A glycine, the one residue with no side chain, sits in a strand at the centre of this site on a cadherin domain of human Protocadherin Fat 4. The binder is a nanobody whose CDR3 loop lies along that strand, with CDR2 meeting the target nearby.

Target sequence: GSSHYQAGVPEDAVVGSSVLQVAAADADEGTNADIRYRLQDEGTPFQMDPETGLITVREPLDFEARRQYSLTVQAMDRGVPSLTGRAEALIQLLDVNDNDPVV

Starting nanobody: AVQLQASGGGFVQPGGSLRLSCAASGFTLSTYSVGWFRQAPGKEREFVSAIIANGGRTYYADSVKGRFTISRDNSKNTVYLQMNSLRAEDTATYYCAADDNPYVFYRNEELYDYWGQGTQVTVSS

Predicted structure:
């Protein structure tokens, strides 16, 4: 498993788009049915499903406003912090005009 | 069966060029994000380049930016990595991988579910 995720997301990704599936990488401790996921960061355009660990886009993205987000994810076995994995997710916003071919 | 097949490796002198191919069978690659990774002897596998399905946008590791070009040919169900200005440090086994999220690429190898067999690139004088 990974404690450090890196993903690139175009700034025109629509609200609701899936970005990153975080899983308890050290699932040798608990079952997935008992894991609760939380983003520790506030005020970001991302949200996390506490049951599945899926990070999705919550608000429209704007490369000019902010180019990357470093999110801290906590996965807690039955809500117990001492039984958790911790991961960082670096989400890099990409300008939609950087690599588009000119017609 | 669902398969990716990486090919096109070989022996080349510094400054030379090679084009790698990642061909898919059993599924339509045009709706997938595709990443290229490489592994030099004694080193961990590292991200090289990616192309996402949405808009054909491309991304490169800093070490290869300006020298490598990733592209997609949907009529051949194939992604290419054109490698120019090759250096000794580019010597590695190259792998391609695909993920079914057409909007996002990952630098983490463990997030890709489909992998090709590796193809060896050797750059030596």
């Amino acid at each position: 498993g990974s404690s450090h995720y890196q993903a690139g997301v175009p700034e025109d990704a629509v609200v609701g788009s899936s970005v990153l599936q975080v899983a308890a990488a050290d699932a040798d401790e608990g079952t997935n049915a008992d894991i609760r996921y939380r983003l520790q960061d506030e005020g970001t355009p991302f949200q996390m499903d506490p049951e599945t660990g899926l990070i999705t886009v919550r608000e429209p993205l704007d490369f000019e406003a902010r180019r990357q987000y470093s999110l801290t994810v906590q996965a807690m076995d039955r809500g117990v912090p001492s039984l958790t994995g911790r991961a960082e997710a670096l989400i890099q916003l990409l300008d939609v005009n950087d690599n588009d071919p000119v017609v | 069966a669902v398969q990716l097949q990486a090919s096109g490796g070989g022996f080349v002198q510094p400054g030379g060029s090679l084009r790698l191919s990642c061909a898919a069978s059993g599924f339509t690659l045009s709706t997938y994000s595709v990443g290229w990774f490489r592994q030099a002897p004694g080193k961990e596998r590292e991200f090289v380049s990616a192309i996402i399905a949405n808009g054909g946008r491309t991304y490169y590791a800093d070490s290869v930016k300006g020298r490598f070009t990733i592209s997609r040919d949907n009529s051949k169900n194939t992604v290419y990595l054109q490698m120019n200005s090759l250096r000794a440090e580019d010597t590695a086994t190259y792998y391609c991988a695909a993920d079914d999220n057409p909007y996002v690429f990952y630098r983490n190898e463990e997030l890709y579910d489909y992998w090709g067999q590796g193809t060896q690139v050797t750059v030596s004088s």

Numbering runs sequentially along each chain and follows no antibody scheme. All structures and binding effects here are computed, so experiments might show something different. Each mutant is made from, and compared with, the reference: the best design so far, initially the starting nanobody.

## Mutant 1: Asn101Gln

Q: Asn101, in the binder's CDR3, hydrogen-bonds to the backbone of target Ser18. What does Asn101Gln do?

A: Computed binding goes down sharply, and the reference stays. The mutant has no reliable placement on the target. Glutamine carries the same amide one carbon farther out, so the bond probably depends on asparagine's shorter reach.

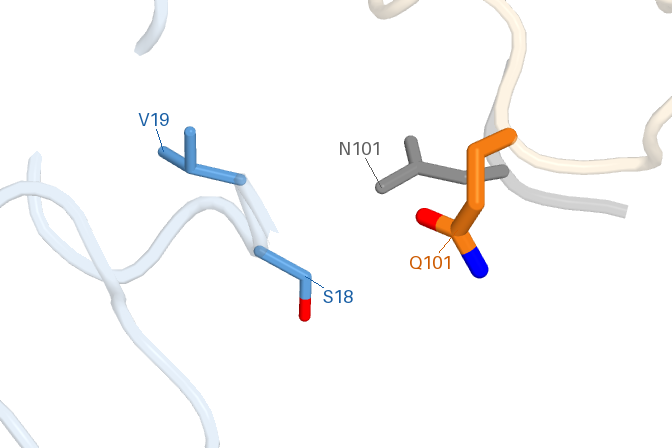
Asn101Gln near target Ser18 and Val19, with the old side chain in gray, the new one in orange and target residues in blue. Only one of the repeated predictions is pictured each time, with dashes for its possible hydrogen bonds; the text follows the consensus of the predictions, so the two can differ.

## Mutant 2: Val104Leu

Q: Val104 of CDR3 rests against target Val9. How does Val104Leu fare?

A: It is a far poorer predicted binder and is set aside. No convincing complex emerges. Leucine is also hydrophobic, but its longer, differently branched side chain may fit badly against the target strand.

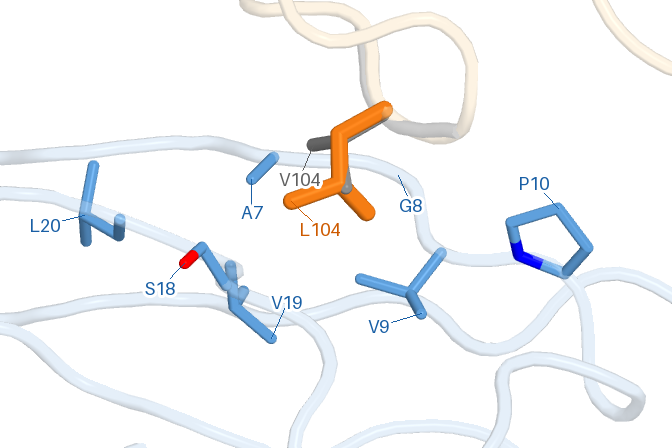
Val104Leu laid onto the earlier design's pose, with target Val9, Val19 and their neighbours.

## Mutant 3: Val104Tyr

Q: Val104Tyr puts an aromatic ring where the binder's valine meets target Val9. What follows?

A: The modelled interaction gets weaker, so valine stays. The tyrosine lies against target Ser18, Val19 and Leu20 and hydrogen-bonds to the backbone of target Gln21, while binder Asn101 loses its bond to target Ser18. The ring seems to gain its contacts by disturbing the loop's existing fit.

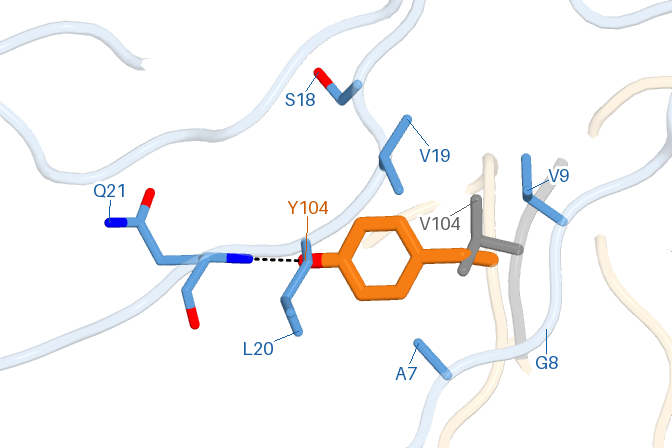
Val104Tyr among target Val9, Ser18, Val19, Leu20 and Gln21.

## Mutant 4: Phe105Asn

Q: Phe105 of CDR3 forms a backbone-to-backbone hydrogen bond with target Gly8 and covers both that glycine and target Leu94. What is the effect of Phe105Asn?

A: The change is predicted to be severely damaging and is dropped. The binder's position becomes uncertain. Glycine leaves the strand's surface open to a flat ring, and a small polar amide is unlikely to fill that space.

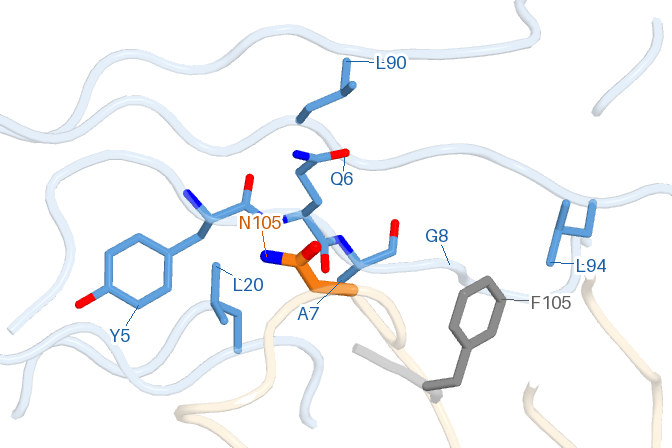
Phe105Asn superimposed on the earlier design's pose, near target Gly8 and Leu94.

## Mutant 5: Tyr103Phe

Q: Tyr103 of CDR3 only grazes target Gly8 and Pro10. What happens when Tyr103Phe removes its hydroxyl?

A: This is predicted to diminish binding greatly, and the reference stands. No dependable bound arrangement is found. The tyrosine's faint contacts do not explain so large a loss, though a polar tip may matter here.

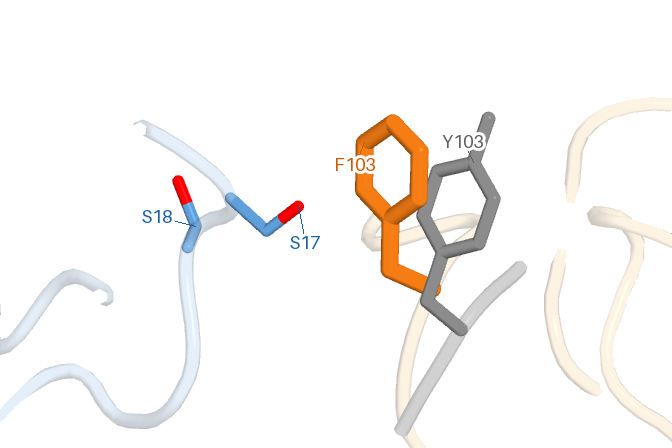
Tyr103Phe beside target Ser17 and Ser18.

## Mutant 6: Glu110Tyr

Q: Glu110 of CDR3 hydrogen-bonds to target Ser2, near the start of the chain. How does Glu110Tyr compare?

A: It is a poorer predicted binder, so glutamate stays. The tyrosine merely brushes target Ser3, His4 and Tyr5. Such light contact probably cannot make up for the lost bond between carboxylate and serine.

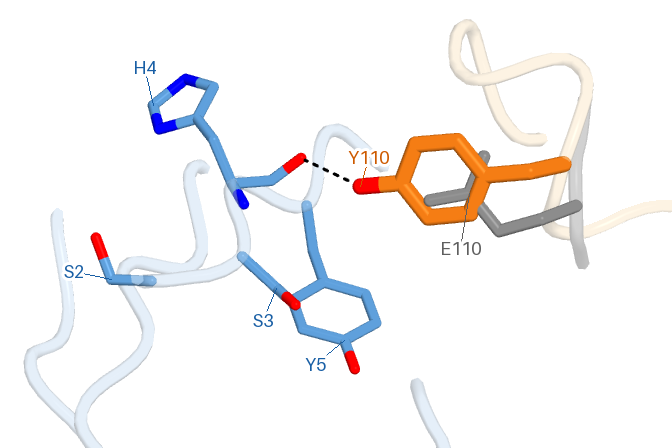
Glu110Tyr with target Ser2, Ser3, His4 and Tyr5.

## Mutant 7: Asn108Met

Q: Asn108 of CDR3 hydrogen-bonds to the backbone of target His4 and Gln6 and leans on target Tyr5. What comes of Asn108Met?

A: The modelled interaction gets much weaker, and the change is discarded. The mutant cannot be placed with confidence. An amide can both donate and accept hydrogen bonds, and methionine presumably cannot replace that hold on the target backbone.

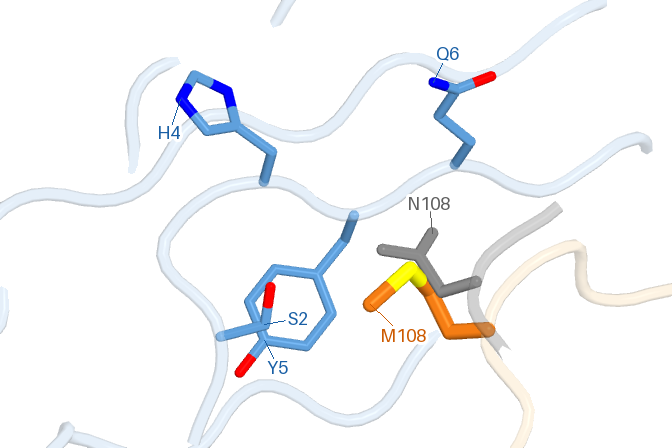
Asn108Met next to target Ser2, His4, Tyr5 and Gln6.

## Mutant 8: Glu110Val

Q: Glu110Val swaps the binder's hydrogen-bond partner for target Ser2 for a small hydrophobic residue. Which way does computed binding move?

A: It goes down steeply, leaving the reference in place. There is no trustworthy complex to inspect. Valine's side chain cannot bond to the serine, which may account for part of the loss.

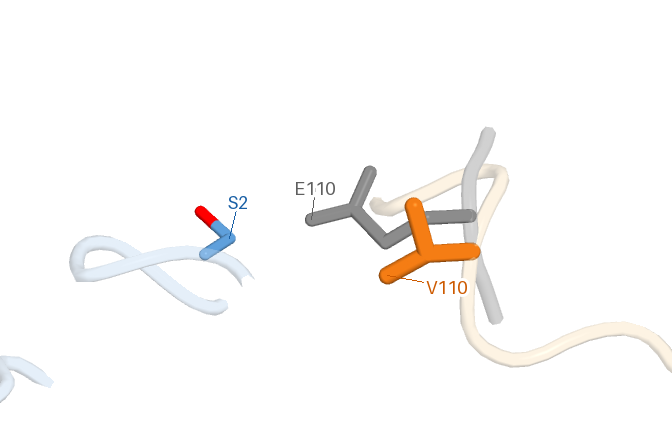
Glu110Val and target Ser2.

## Mutant 9: Val104Ile

Q: Val104Ile adds one carbon to the binder side chain that touches target Val9. What is the result?

A: The change is predicted to be highly damaging and is not kept. How the mutant would sit is unclear. Isoleucine preserves valine's branching next to the backbone, so the result suggests little spare room in valine's usual seat.

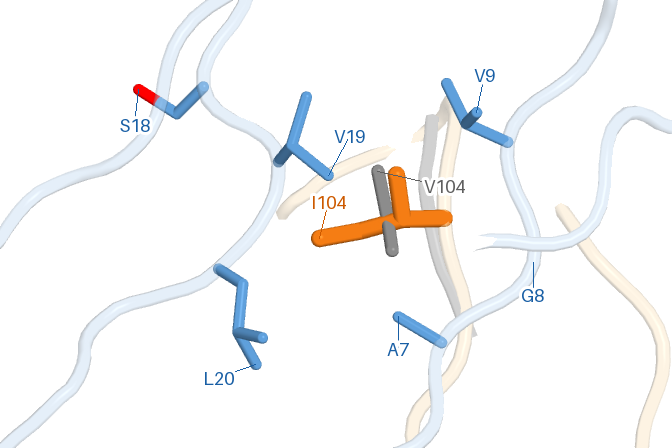
Val104Ile amid target Gly8, Val9, Ser18 and Val19.

## Mutant 10: Phe105Val

Q: Phe105Val replaces the binder's ring over target Gly8 and Leu94 with a compact hydrophobic group. How does it do?

A: This mutant is a much poorer predicted binder, and phenylalanine remains. It finds no clear position on the target. Together with Phe105Asn, this suggests that the site needs the ring's broad surface and that hydrophobicity alone is insufficient.

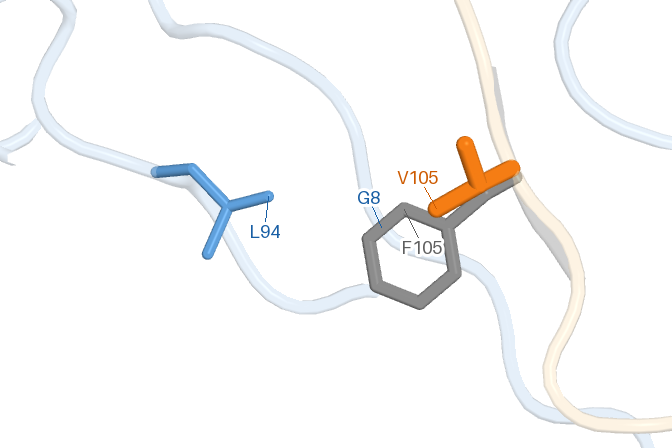
Phe105Val overlaid on the earlier design's pose, with target Gly8 and Leu94.

## Mutant 11: Val104Pro

Q: Binder Val104 contacts target Val9 and directly precedes the residue that pairs with target Gly8. What does Val104Pro do?

A: It is predicted to diminish binding drastically, so the reference is unchanged. The bound geometry is unresolved. Proline is close to valine in size, but it restricts the backbone and lacks an amide hydrogen, which may upset the loop's alignment with the strand.

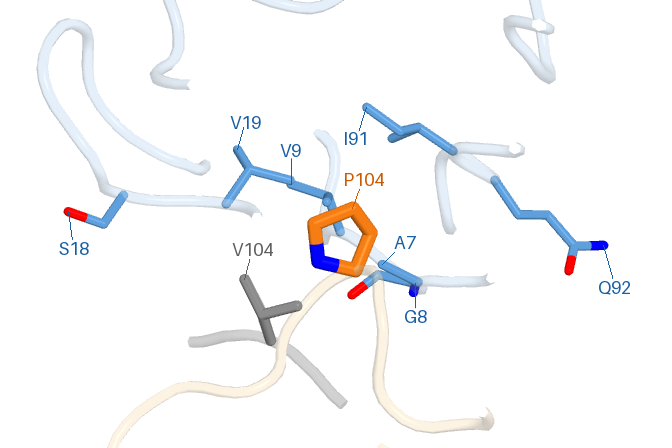
Val104Pro laid onto the earlier design's pose, near target Ala7, Gly8, Val9 and Val19.

## Mutant 12: Glu110Asn

Q: Glu110Asn puts a neutral amide where the binder's glutamate bonds to target Ser2. What happens?

A: The modelled interaction gets far weaker, and glutamate is retained. No credible placement results. Asparagine can form hydrogen bonds, so glutamate's length or charge may be what counts. The contacts do not explain why tyrosine costs less than valine or asparagine.

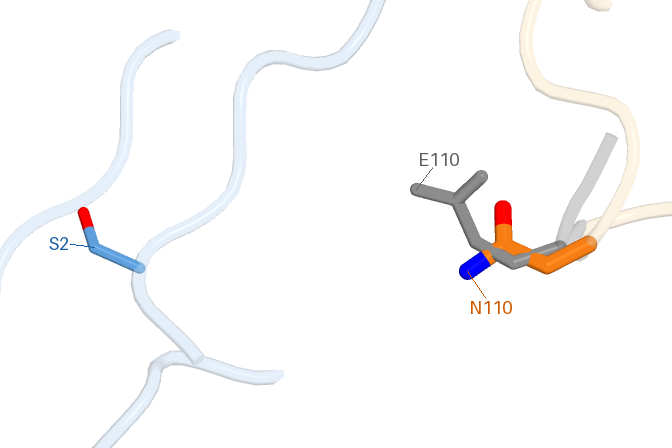
Glu110Asn beside target Ser2.

## Mutant 13: Tyr103Gln

Q: Tyr103Gln gives the binder a flexible amide in place of the ring that skims target Gly8 and Pro10. How does it fare?

A: The change is predicted to boost binding, and this mutant becomes the reference. Gln103 hydrogen-bonds to target Ser17. Glutamine and tyrosine both have a polar tip that phenylalanine lacks, and glutamine may present it more easily to this target loop.

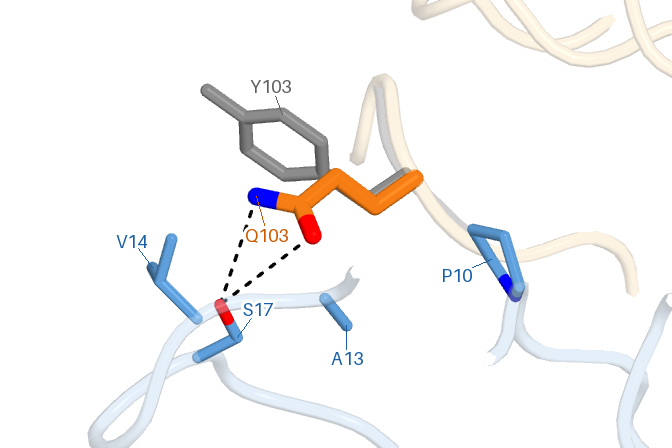
Tyr103Gln with target Pro10, Ala13, Val14 and Ser17.

## Mutant 14: Asp99His

Q: Asp99, early in the binder's CDR3, has no lasting contact with the target. What is the effect of Asp99His?

A: Computed binding goes up, and the reference now carries Asp99His + Tyr103Gln. His99 makes no steady target contact either, but binder Arg107 gains a hydrogen bond to target Gln6. The benefit is probably indirect, perhaps through loop shape or the removal of a negative charge.

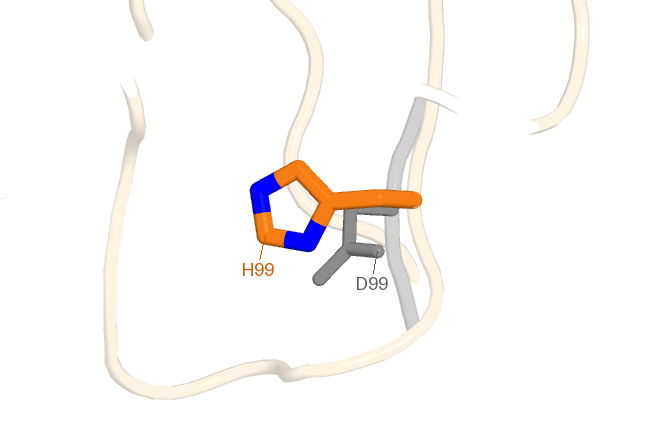
Asp99His, with no target residue close enough to be drawn.

## Mutant 15: Arg57Tyr

Q: Arg57, in the binder's CDR2, lies against target Pro10 and Val96 and forms a salt bridge with target Asp12. What does Arg57Tyr bring?

A: The modelled interaction gets stronger, and the change joins the reference. Tyr57 keeps the contacts with target Pro10 and Val96, also presses on target Asp12 and Asn99, and hydrogen-bonds to that aspartate. Wider packing and a neutral hydrogen bond appear to outweigh the salt bridge.

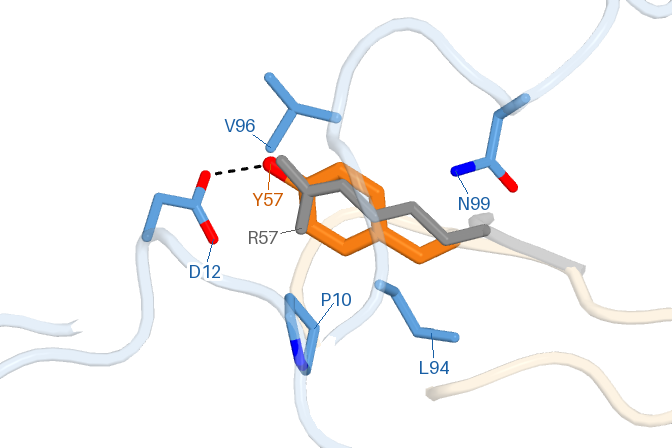
Arg57Tyr among target Pro10, Asp12, Leu94, Val96 and Asn99.

## Mutant 16: Gln103Tyr

Q: In the current reference, binder Gln103 makes only glancing contact with target Gly8, Val9, Pro10, Ala13 and Ser17. What happens when Gln103Tyr restores the starting residue?

A: The change is predicted to be tolerated, with computed binding about level, so the reference keeps glutamine. Tyr103 settles against target Ser17, and binder Asn101 gains packing against target Ser18. Glutamine's earlier advantage apparently depends on the rest of the binder, as its bond to target Ser17 is no longer evident in this reference.

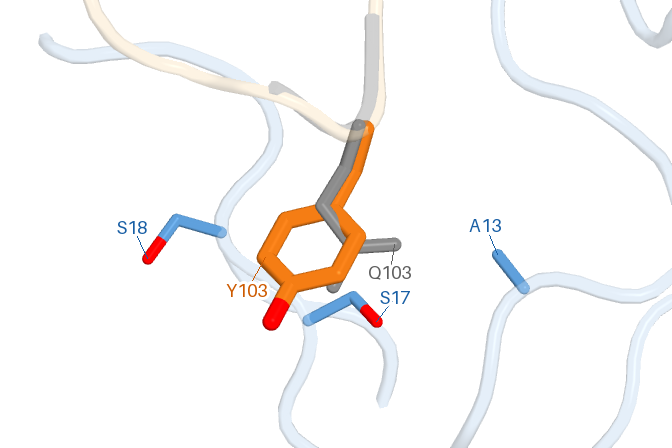
Gln103Tyr near target Ala13, Ser17 and Ser18.

## What this target wants

The best design is Arg57Tyr + Asp99His + Tyr103Gln. It is a far better predicted binder than the start, and its interface is modelled with confidence.

Final nanobody: AVQLQASGGGFVQPGGSLRLSCAASGFTLSTYSVGWFRQAPGKEREFVSAIIANGGYTYYADSVKGRFTISRDNSKNTVYLQMNSLRAEDTATYYCAAHDNPQVFYRNEELYDYWGQGTQVTVSS

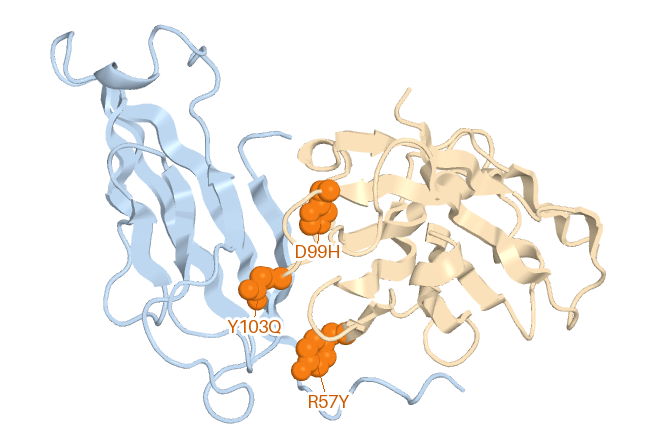
The whole final complex, with the target in pale blue, the binder in pale orange and the side chains that differ from the start as orange spheres.

The predictions favor a CDR3 that pairs with the target strand, with the backbones of binder Phe105 and Arg107 bonded to target Gly8 and Gln6. On the binder, they favor a broad ring at 105, valine at 104 against target Val9 and Val19, and asparagines at 101 and 108 to bond with the target backbone. Binder Ile52, Thr58, Tyr59, Thr69, Tyr106, Arg107 and Leu111 also contact the target, but alternatives there are untested.

Around this core, the predictions prefer tyrosine at binder position 57, where it combines packing with a bond to target Asp12. They also favor glutamine or tyrosine at 103, histidine over aspartate at 99, and glutamate at 110, although its bond to target Ser2 is not seen in the final model.

The changes to avoid, by these predictions, are reshaping Val104, shrinking Phe105, lengthening Asn101, removing the amide of Asn108 or the polar tip at 103, and replacing Glu110. Even changes that look conservative can be very costly to modelled binding in this loop.